Scientist: The target is YbiA, a bacterial N-glycosidase. The site spans a strand, several loops and parts of helices, and the binder is a 122-residue nanobody.

Target sequence: MHDSKLLEDLRARFNAGEPLDFTFFWGHQRSKDAVTASCFSQWYEAEFVVEGQRYPTAEHFMMAEKAALFDDQEIRAQVLQAPTPNAAKALGRKVRGFNDQRWLQHRYDIVVQANQAKFSQNPELNEFLMRTGSRVIVEASPVDAIWGIGLAQDHADVNDPNLWKGLNLLGFALMQVRDGRVGSS

Starting nanobody: QVQLQESGGGLVQAGGSLRLSCTTSGFTVDINLMSWFRQAPGEEREFVGAIFVGDGTTYYADSVKGRFTISRDNAKNTFYLQMNSLKTEDTAVYYCAAQVDLPVPGGIKYYWGQGTQVTVSS

Here is the predicted structure of the unmutated complex.
Amino acid sequence: MHDSKLLEDLRARFNAGEPLDFTFFWGHQRSKDAVTASCFSQWYEAEFVVEGQRYPTAEHFMMAEKAALFDDQEIRAQVLQAPTPNAAKALGRKVRGFNDQRWLQHRYDIVVQANQAKFSQNPELNEFLMRTGSRVIVEASPVDAIWGIGLAQDHADVNDPNLWKGLNLLGFALMQVRDGRVGSS
Amino acid sequence: QVQLQESGGGLVQAGGSLRLSCTTSGFTVDINLMSWFRQAPGEEREFVGAIFVGDGTTYYADSVKGRFTISRDNAKNTFYLQMNSLKTEDTAVYYCAAQVDLPVPGGIKYYWGQGTQVTVSS
């Protein structure tokens, strides 16, 4: 799957006049009393299990799978024991044998897999995800042009996908998880 | 009434330092993150940096990384932007902004300060 095709398809929908509504998020802070859009962050603490292995965040899963993709079992073991998502991300930068093109080919599906497990195993988060309905989910991070849109949510420009400076891959992954549950739940 | 007020702006020579403050009041819900933005005349508003209130994680625009530091005084609801090694291109009005996450699906909301002028002379 070509990462830019997801954004190209969204732009085509927008340019054809389809009305789009948006859910924006940036941040990973857990609220004491309610689930908020911060639950969409890869760094949000929500434990899930895949093939018998516990992951405290989607970031831990992503970095463990990155290490596995490149056969770096030493880094994978360290990621699984990382005390924070920040530490997991830092270990992911140390994966030996890394090949950028191979990572680009797999990274999206890995994040979908992480979020499928995260949301199916945490019912309150899944309820929040489902309540986004048909909204376009958008990571409004001014510092992330891969997983987010490279813009903070401070201007009306965030409502025009042609003006985004990033791919929004996390937003698309979350929408795929949300929409893949229609008809199967 | 929610309010954000910046202070600490002024005139400083290139190579100098300045510390901006942002004081928050009237919030009835937790602030998720605090950000600094800047805007030079005739230009679009530019992200400078942010601090996530819960764990203190910071992010910076590449143009200021290594020179600017964001911090918080929890006791005073005050956020700081320490600006070191200032350059003439840092001249702008600096705004603080607070992001609040809402428990509804459409849900983030920003609150903005009035801005404080920083002028860096050569």

How do they meet?

Colleague: The nanobody's Leu33, Phe47, Ala50, Phe52 and Tyr59 gather around the target's Trp26, while its CDR3 loop reaches target Phe24, Thr36 and Arg135. Numbering is sequential along each chain, with no antibody scheme. All structures and outcomes here are computed predictions, not measurements, and real binding may differ.

Scientist: What does the first candidate, D101S/V104L, do?

Colleague: In CDR3, Asp101 hydrogen-bonds to target Thr36 and Ser38, and Val104 grazes target Phe128. Predicted binding is stronger with the pair, which becomes the working design. Ser101 keeps both bonds and adds others to the backbone of target Ala37 and Ser38, while Leu104 stays peripheral. A small, neutral hydroxyl may fit closer to that backbone, though neither substitution is isolated.

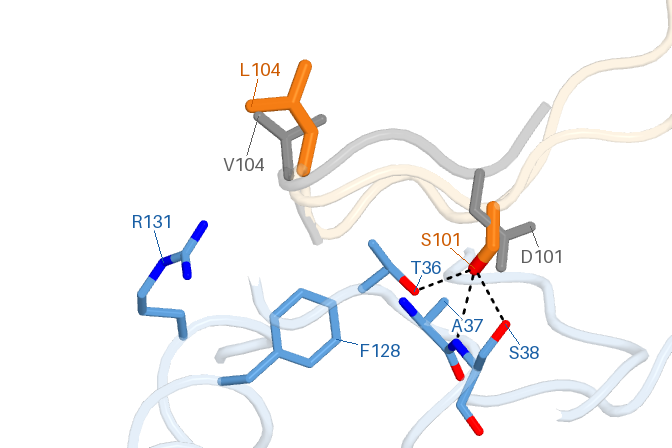
D101S/V104L near target Thr36, Ser38 and Phe128, with old side chains gray, new ones orange and target residues blue. Only one of the repeated predictions is pictured each time, with dashes for its possible hydrogen bonds; some don't hold up in repeat predictions, and the text doesn't count them.

Scientist: What about adding D30S/Q99L?

Colleague: Asp30 in CDR1 skims target Arg30, Ser31 and Lys32, and Gln99 in CDR3 hydrogen-bonds to the backbone of target Trp26. This candidate is far less likely to bind, by the model, and is dropped. It cannot be placed reliably, so there are no new contacts to read. Losing an acid beside two basic residues could matter, but the substitutions cannot be separated here.

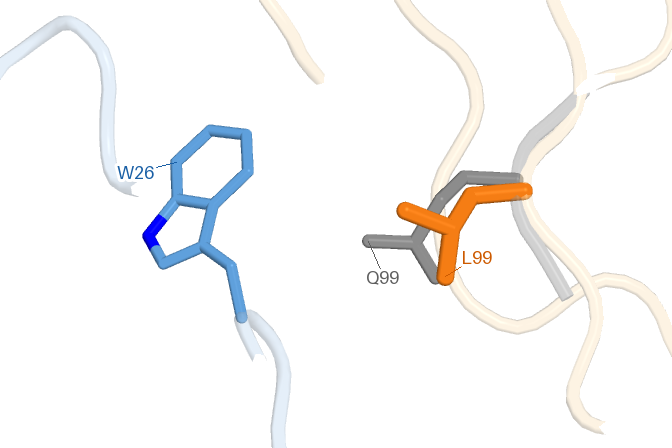
Q99L overlaid on the earlier design's pose, beside target Trp26.

Scientist: And I108P/Y110L?

Colleague: In CDR3, Ile108 rests against target Phe24, Phe25 and Gln153, while Tyr110 brushes target Trp26 and Ala152 through Asp154. The calculation strongly disfavors the pair. Pro108 makes a backbone hydrogen bond to Gln153 but gives up the aromatic contacts, and Leu110 leans on Asp154. Lost hydrophobic packing is a plausible cause, along with hydrogen bonds lost at binder Gln99 and Ser101.

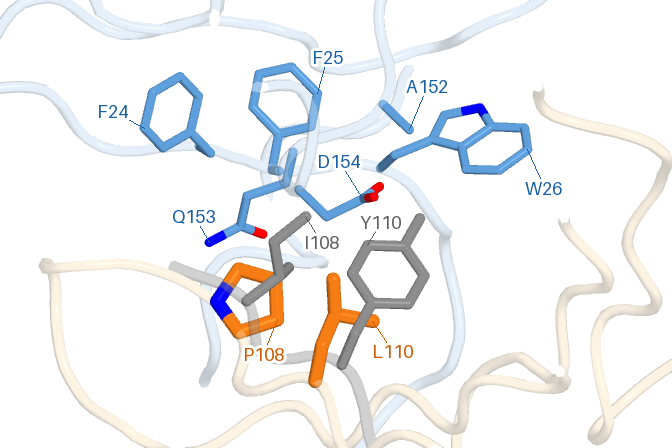
I108P/Y110L with target Phe24, Phe25, Gln153 and Asp154.

Scientist: How does P103V fare?

Colleague: Pro103 in CDR3 lightly meets target Ala34, Val35, Thr36, Phe128 and Arg131. With valine, the modelled interaction gets weaker. The same faint contacts remain, so they do not explain the result.

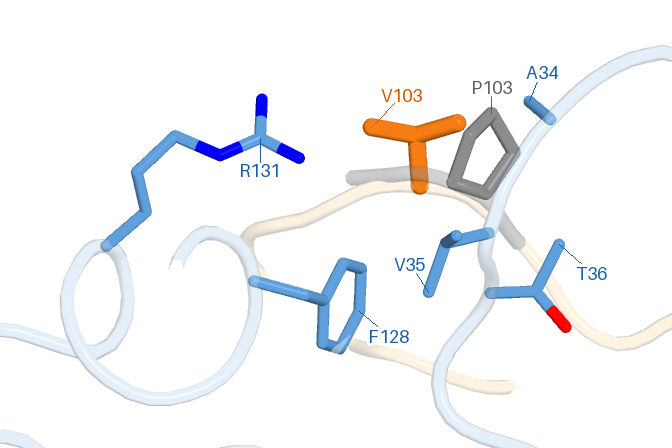
P103V among target Ala34, Val35, Thr36 and Arg131.

Scientist: What happens with N32Y?

Colleague: Asn32 in CDR1 hydrogen-bonds to the backbone of target Trp26 and Gln29 and lies against Gly27. Tyrosine underperforms badly in silico. No dependable arrangement of the complex emerges, perhaps because the ring is too large for a position so close to the target's main chain.

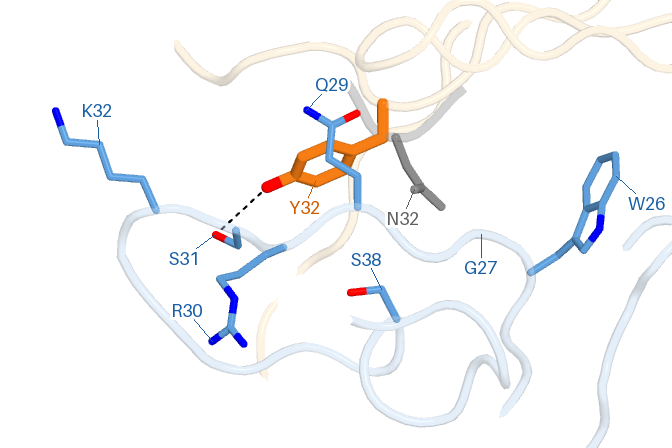
N32Y beside target Trp26, Gly27 and Gln29.

Scientist: What comes of S101I/L104T?

Colleague: Binder Ser101 bonds to target Thr36, Ala37 and Ser38, and Leu104 just reaches target Phe128 and Arg131. Predicted binding is much weaker, and the nanobody's placement becomes uncertain. A branched hydrophobic group at 101 probably crowds that polar spot, although Thr104 may contribute.

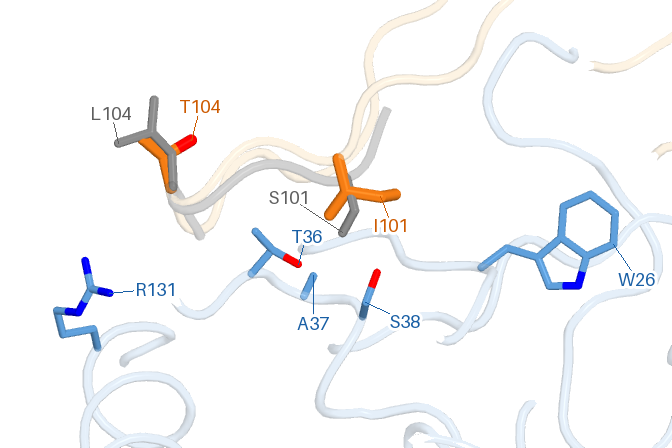
S101I/L104T with target Thr36, Ala37, Ser38 and Arg131.

Scientist: And T57D, in CDR2?

Colleague: Binder Thr57 sits against target Trp43. The substitution is disfavored by the calculation. Asp57 makes only glancing contact with target Trp43 and Asn86, and a carboxylate is presumably a poorer partner for the ring than threonine with its methyl group.

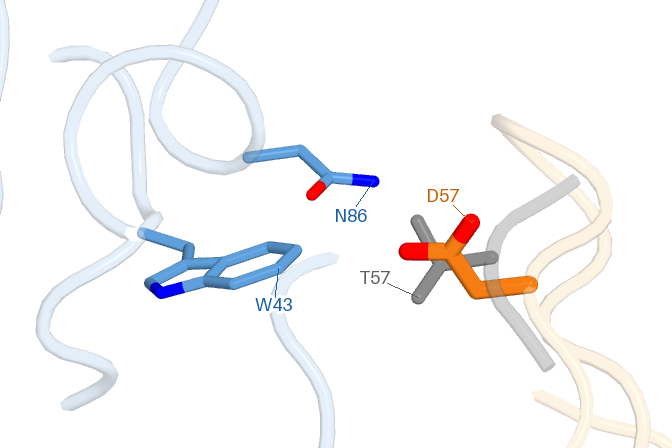
T57D near target Trp43 and Asn86.

Scientist: What does F52E change?

Colleague: Phe52 in CDR2 lies across target Trp26, Gly27 and His28. Glutamate outperforms it in silico and joins the working design. Glu52 gives up the Trp26 contact, keeps the other two, and hydrogen-bonds to both the side chain and backbone of His28. Those polar bonds seem to be worth more than the lost aromatic packing, perhaps because other binder residues already cover Trp26.

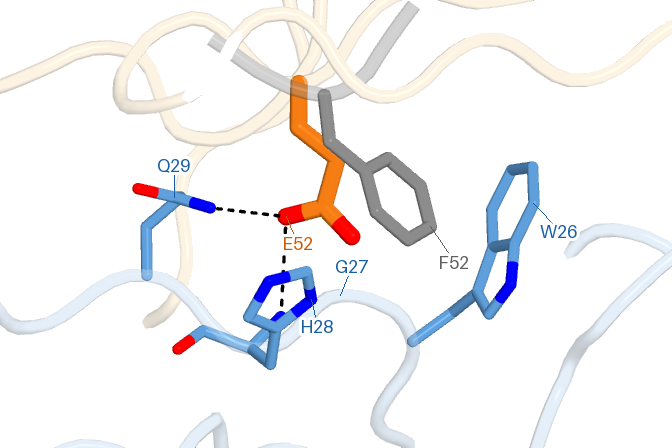
F52E alongside target Trp26, Gly27 and His28.

Scientist: How does S101G/Y110T compare with that?

Colleague: Binder Ser101 has its bonds to target Thr36 through Ser38, and Tyr110 its faint contacts around target Gln153. The model rates the candidate about equally likely to bind, so the working design stays. Gly101 only grazes Thr36, while Thr110 gains a hydrogen bond to Gln153. Gain and loss may offset each other, or smallness at 101 may matter more than the hydroxyl.

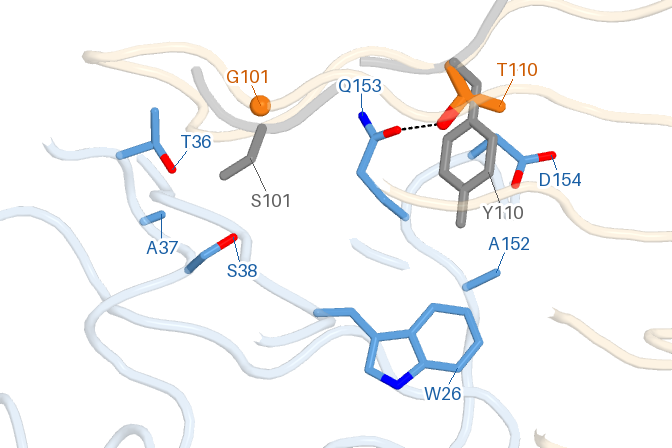
S101G/Y110T with target Thr36, Ser38 and Gln153.

Scientist: What about N32D/L104T?

Colleague: Binder Asn32 bonds to the backbone of target Trp26, and Leu104 now rests on target Phe128 and Arg131. The modelled interaction gets weaker. Asp32 loses the bond, Thr104 scarcely reaches Phe128, and binder Ser101 loses some of its bonds too. Aspartate lacks asparagine's donor group and threonine offers less hydrophobic surface, so either could be responsible.

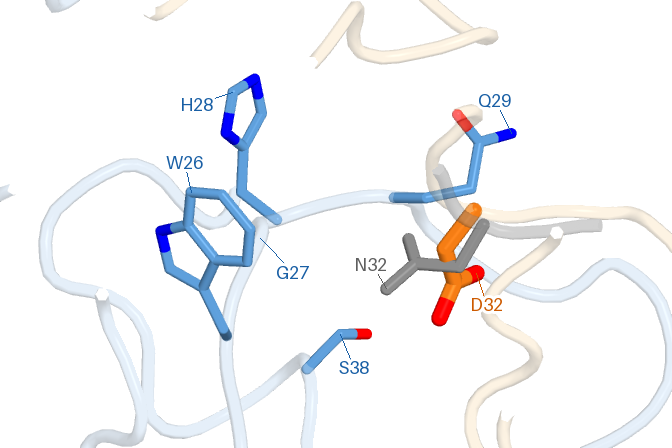
N32D near target Trp26, Gly27 and Gln29.

Scientist: And Q99W/Y110N?

Colleague: Binder Gln99 bonds to the backbone of target Trp26, with Tyr110 lying loosely nearby. This pair is heavily disfavored by the calculation. Trp99 contacts target Ala152 instead, Asn110 brushes target Gln153 and Asp154, and binder Asn32 also loses its bond to Trp26. The bulky indole may push its neighbors out of place, though Asn110 could share the blame.

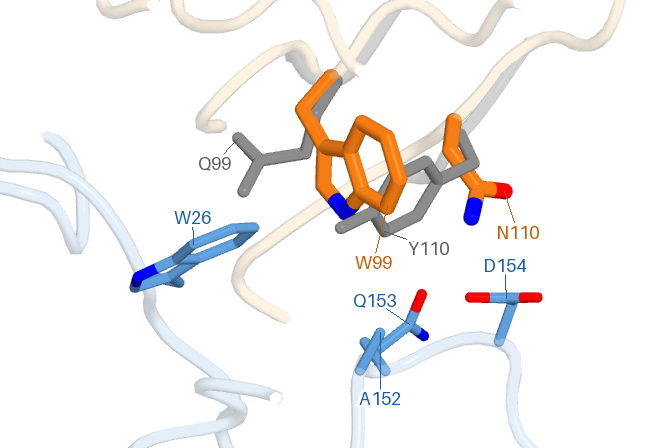
Q99W/Y110N with target Trp26, Ala152, Gln153 and Asp154.

Scientist: What is the effect of G54R/D55S?

Colleague: In CDR2, the backbone of Gly54 bonds to target Gln29, and Asp55 bonds to target His28. Predicted binding is far weaker. Arg54 keeps the backbone bond and adds packing against Gln29, but Ser55 no longer bonds to His28. That loss may be the cause, or arginine may sit poorly near the target's basic Arg30 and Lys32.

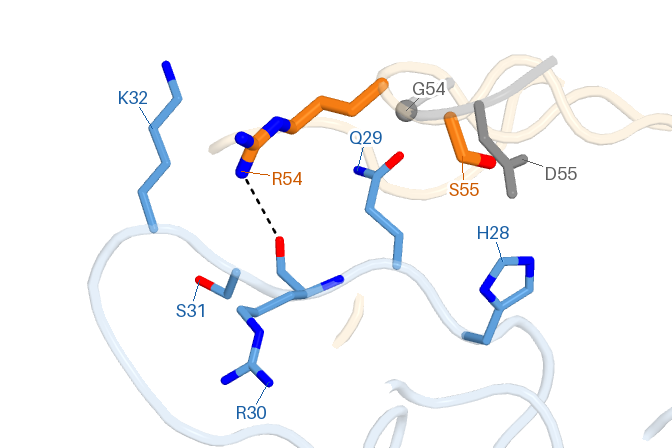
G54R/D55S beside target His28, Gln29, Arg30 and Lys32.

Scientist: How about D55E/S101R?

Colleague: Binder Asp55 holds target His28, and Ser101 holds target Thr36 through Ser38. By the model, lengthening both makes binding much less likely, and no trustworthy complex results. Arginine probably cannot fit where serine and glycine do, echoing the isoleucine candidate. The effect of Glu55 alone is unknown.

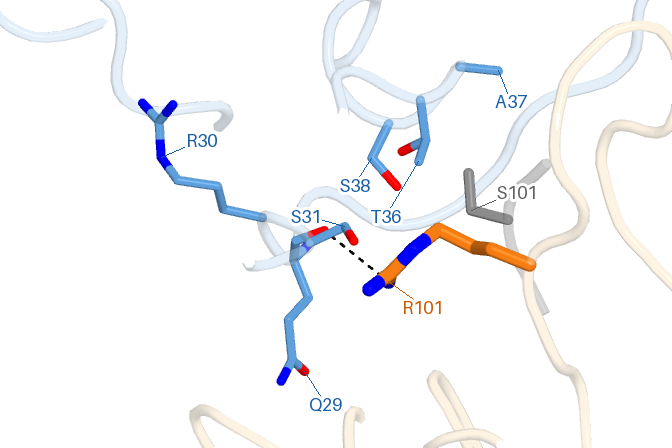
S101R with target Thr36, Ala37 and Ser38.

Scientist: What happens with Q99L/P103N?

Colleague: Binder Gln99 has its bond to the backbone of target Trp26, and Pro103 skims target Val35, Thr36 and Phe128. The modelled interaction gets stronger, and both substitutions enter the working design. Leu99 only brushes Trp26. Asn103 settles against target Ala34, bonds to the backbone of Val35, and uses its own backbone to bond to target Arg131, while binder Leu104 loses its packing. The new bonds are a likely source of the gain, though Asn103 is not isolated. Since Leu99 is tolerated here, the earlier D30S/Q99L result may reflect Ser30 or the different background.

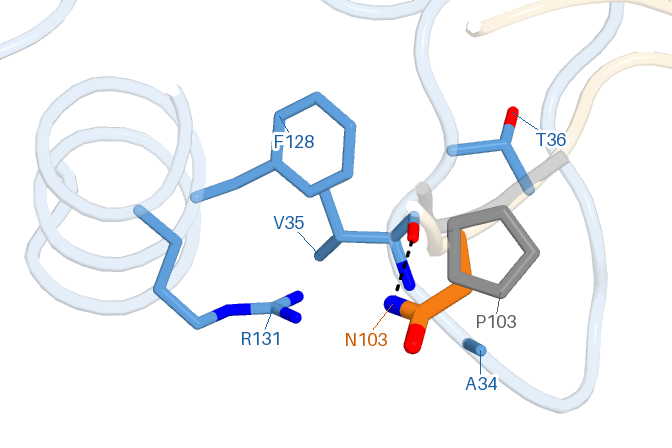
P103N among target Ala34, Val35 and Arg131.

Scientist: And E52S/I108N?

Colleague: Binder Glu52 bonds to target His28, and Ile108 covers target Phe24, Phe25 and Gln153. The candidate underperforms by a wide margin in silico. Ser52 hardly reaches His28. Asn108 still meets Phe25 and makes backbone bonds to Phe24 and Gln153, but binder Ser101 loses bonds to the target. The new bonds apparently cannot replace the lost polar contacts and hydrophobic bulk.

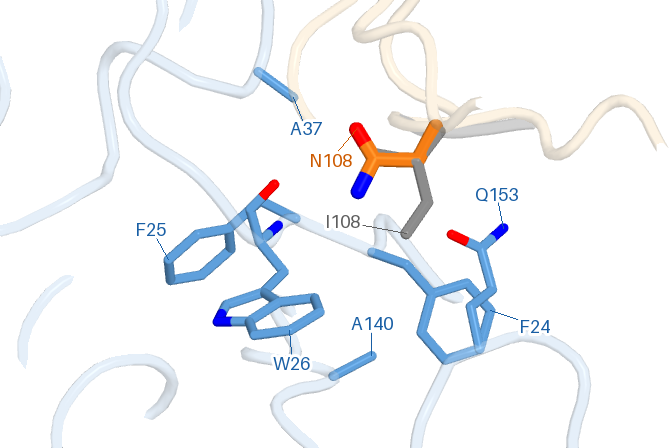
I108N beside target Phe24, Phe25 and Gln153.

Scientist: What does Y110Q do?

Colleague: Binder Tyr110 now lies against target Asp154. Predicted binding is weaker with glutamine, which only grazes target Gln153 and Asp154. It seems to lose the ring's packing without gaining the hydrogen bond that threonine makes.

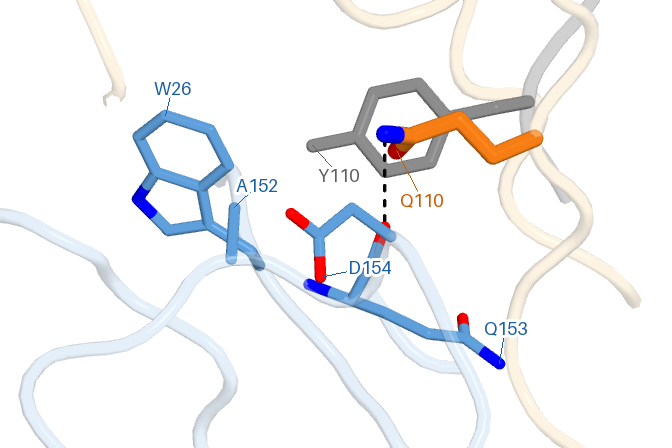
Y110Q near target Gln153 and Asp154.

Scientist: How does P105Q turn out?

Colleague: Pro105 in CDR3 leans on target Arg135. The calculation disfavors the substitution. Gln105 keeps that contact and even adds a hydrogen bond to Arg135, but binder Asn103 loses its bond to target Val35. Proline may hold the loop in a shape that helps its neighbors.

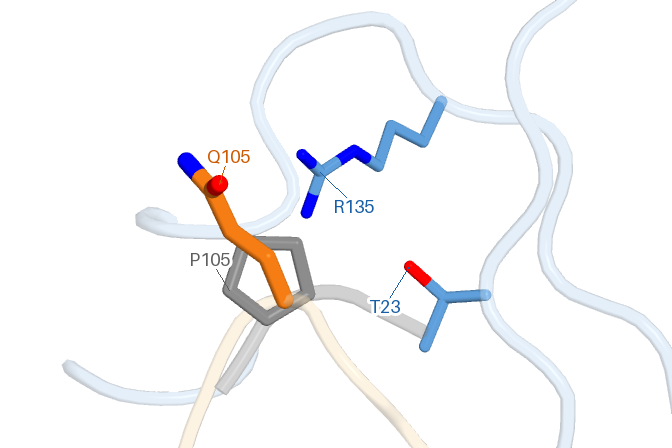
P105Q with target Thr23 and Arg135.

Scientist: And N32S/G106L?

Colleague: Binder Asn32 now only skims target Gln29 and Ser38, while Gly106 in CDR3 pairs backbone to backbone with target Phe24. The candidate is less likely to bind, by the model, and is set aside. Both positions keep their contacts, but binder Asn103 loses its Val35 bond and bonds differently to target Arg131, as Leu104 regains its packing. Replacing glycine may reshape CDR3, though the contacts give no clear answer.

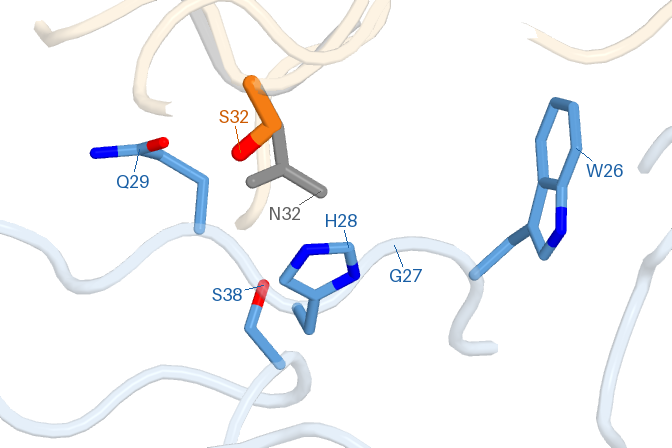
N32S near target Trp26, Gln29 and Ser38.

Scientist: Which design is best overall?

Colleague: The one carrying F52E/Q99L/D101S/P103N/V104L. Its predicted binding is far stronger than the starting nanobody's, and its interface is modelled with confidence.

Final sequence: QVQLQESGGGLVQAGGSLRLSCTTSGFTVDINLMSWFRQAPGEEREFVGAIEVGDGTTYYADSVKGRFTISRDNAKNTFYLQMNSLKTEDTAVYYCAALVSLNLPGGIKYYWGQGTQVTVSS

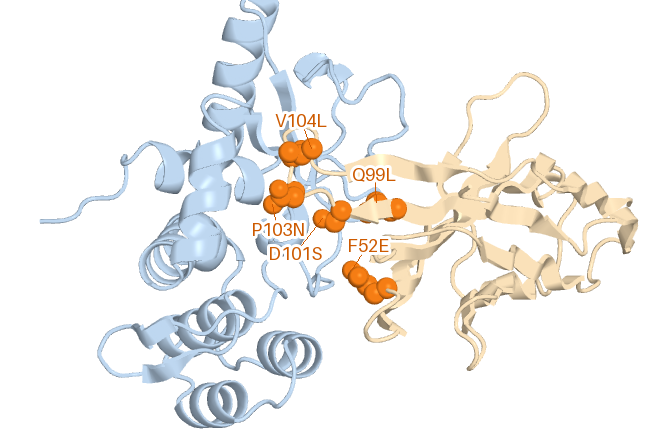
The final complex, with the target pale blue, the binder pale orange and side chains that differ from the start as orange spheres.

Scientist: So what does this target want from a binder?

Colleague: The predictions favor hydrophobic cover for the target's aromatic residues: binder Leu33, Phe47, Ala50 and Tyr59 around target Trp26, and binder Ile108 over target Phe24 and Phe25. Target Asp154 is met by binder Phe37, Tyr110 and Trp112, plus a salt bridge from Arg45.

Around these, they favor well-placed polar groups. The binder's acidic Glu52 and Asp55 bond to target His28, a small residue at 101 fits against target Thr36 through Ser38, and Asn103, introduced together with Leu99, reaches the backbone of target Val35. They also favor keeping binder Pro105 and probably Gly106, perhaps for loop shape.

They disfavor tyrosine at binder position 32 and aspartate at 57. On evidence from paired substitutions, they also disfavor bulk at 101, tryptophan at 99, and giving up Ile108 or the bonds to target His28. An added hydrogen bond is no guarantee of stronger predicted binding when a neighboring residue loses one.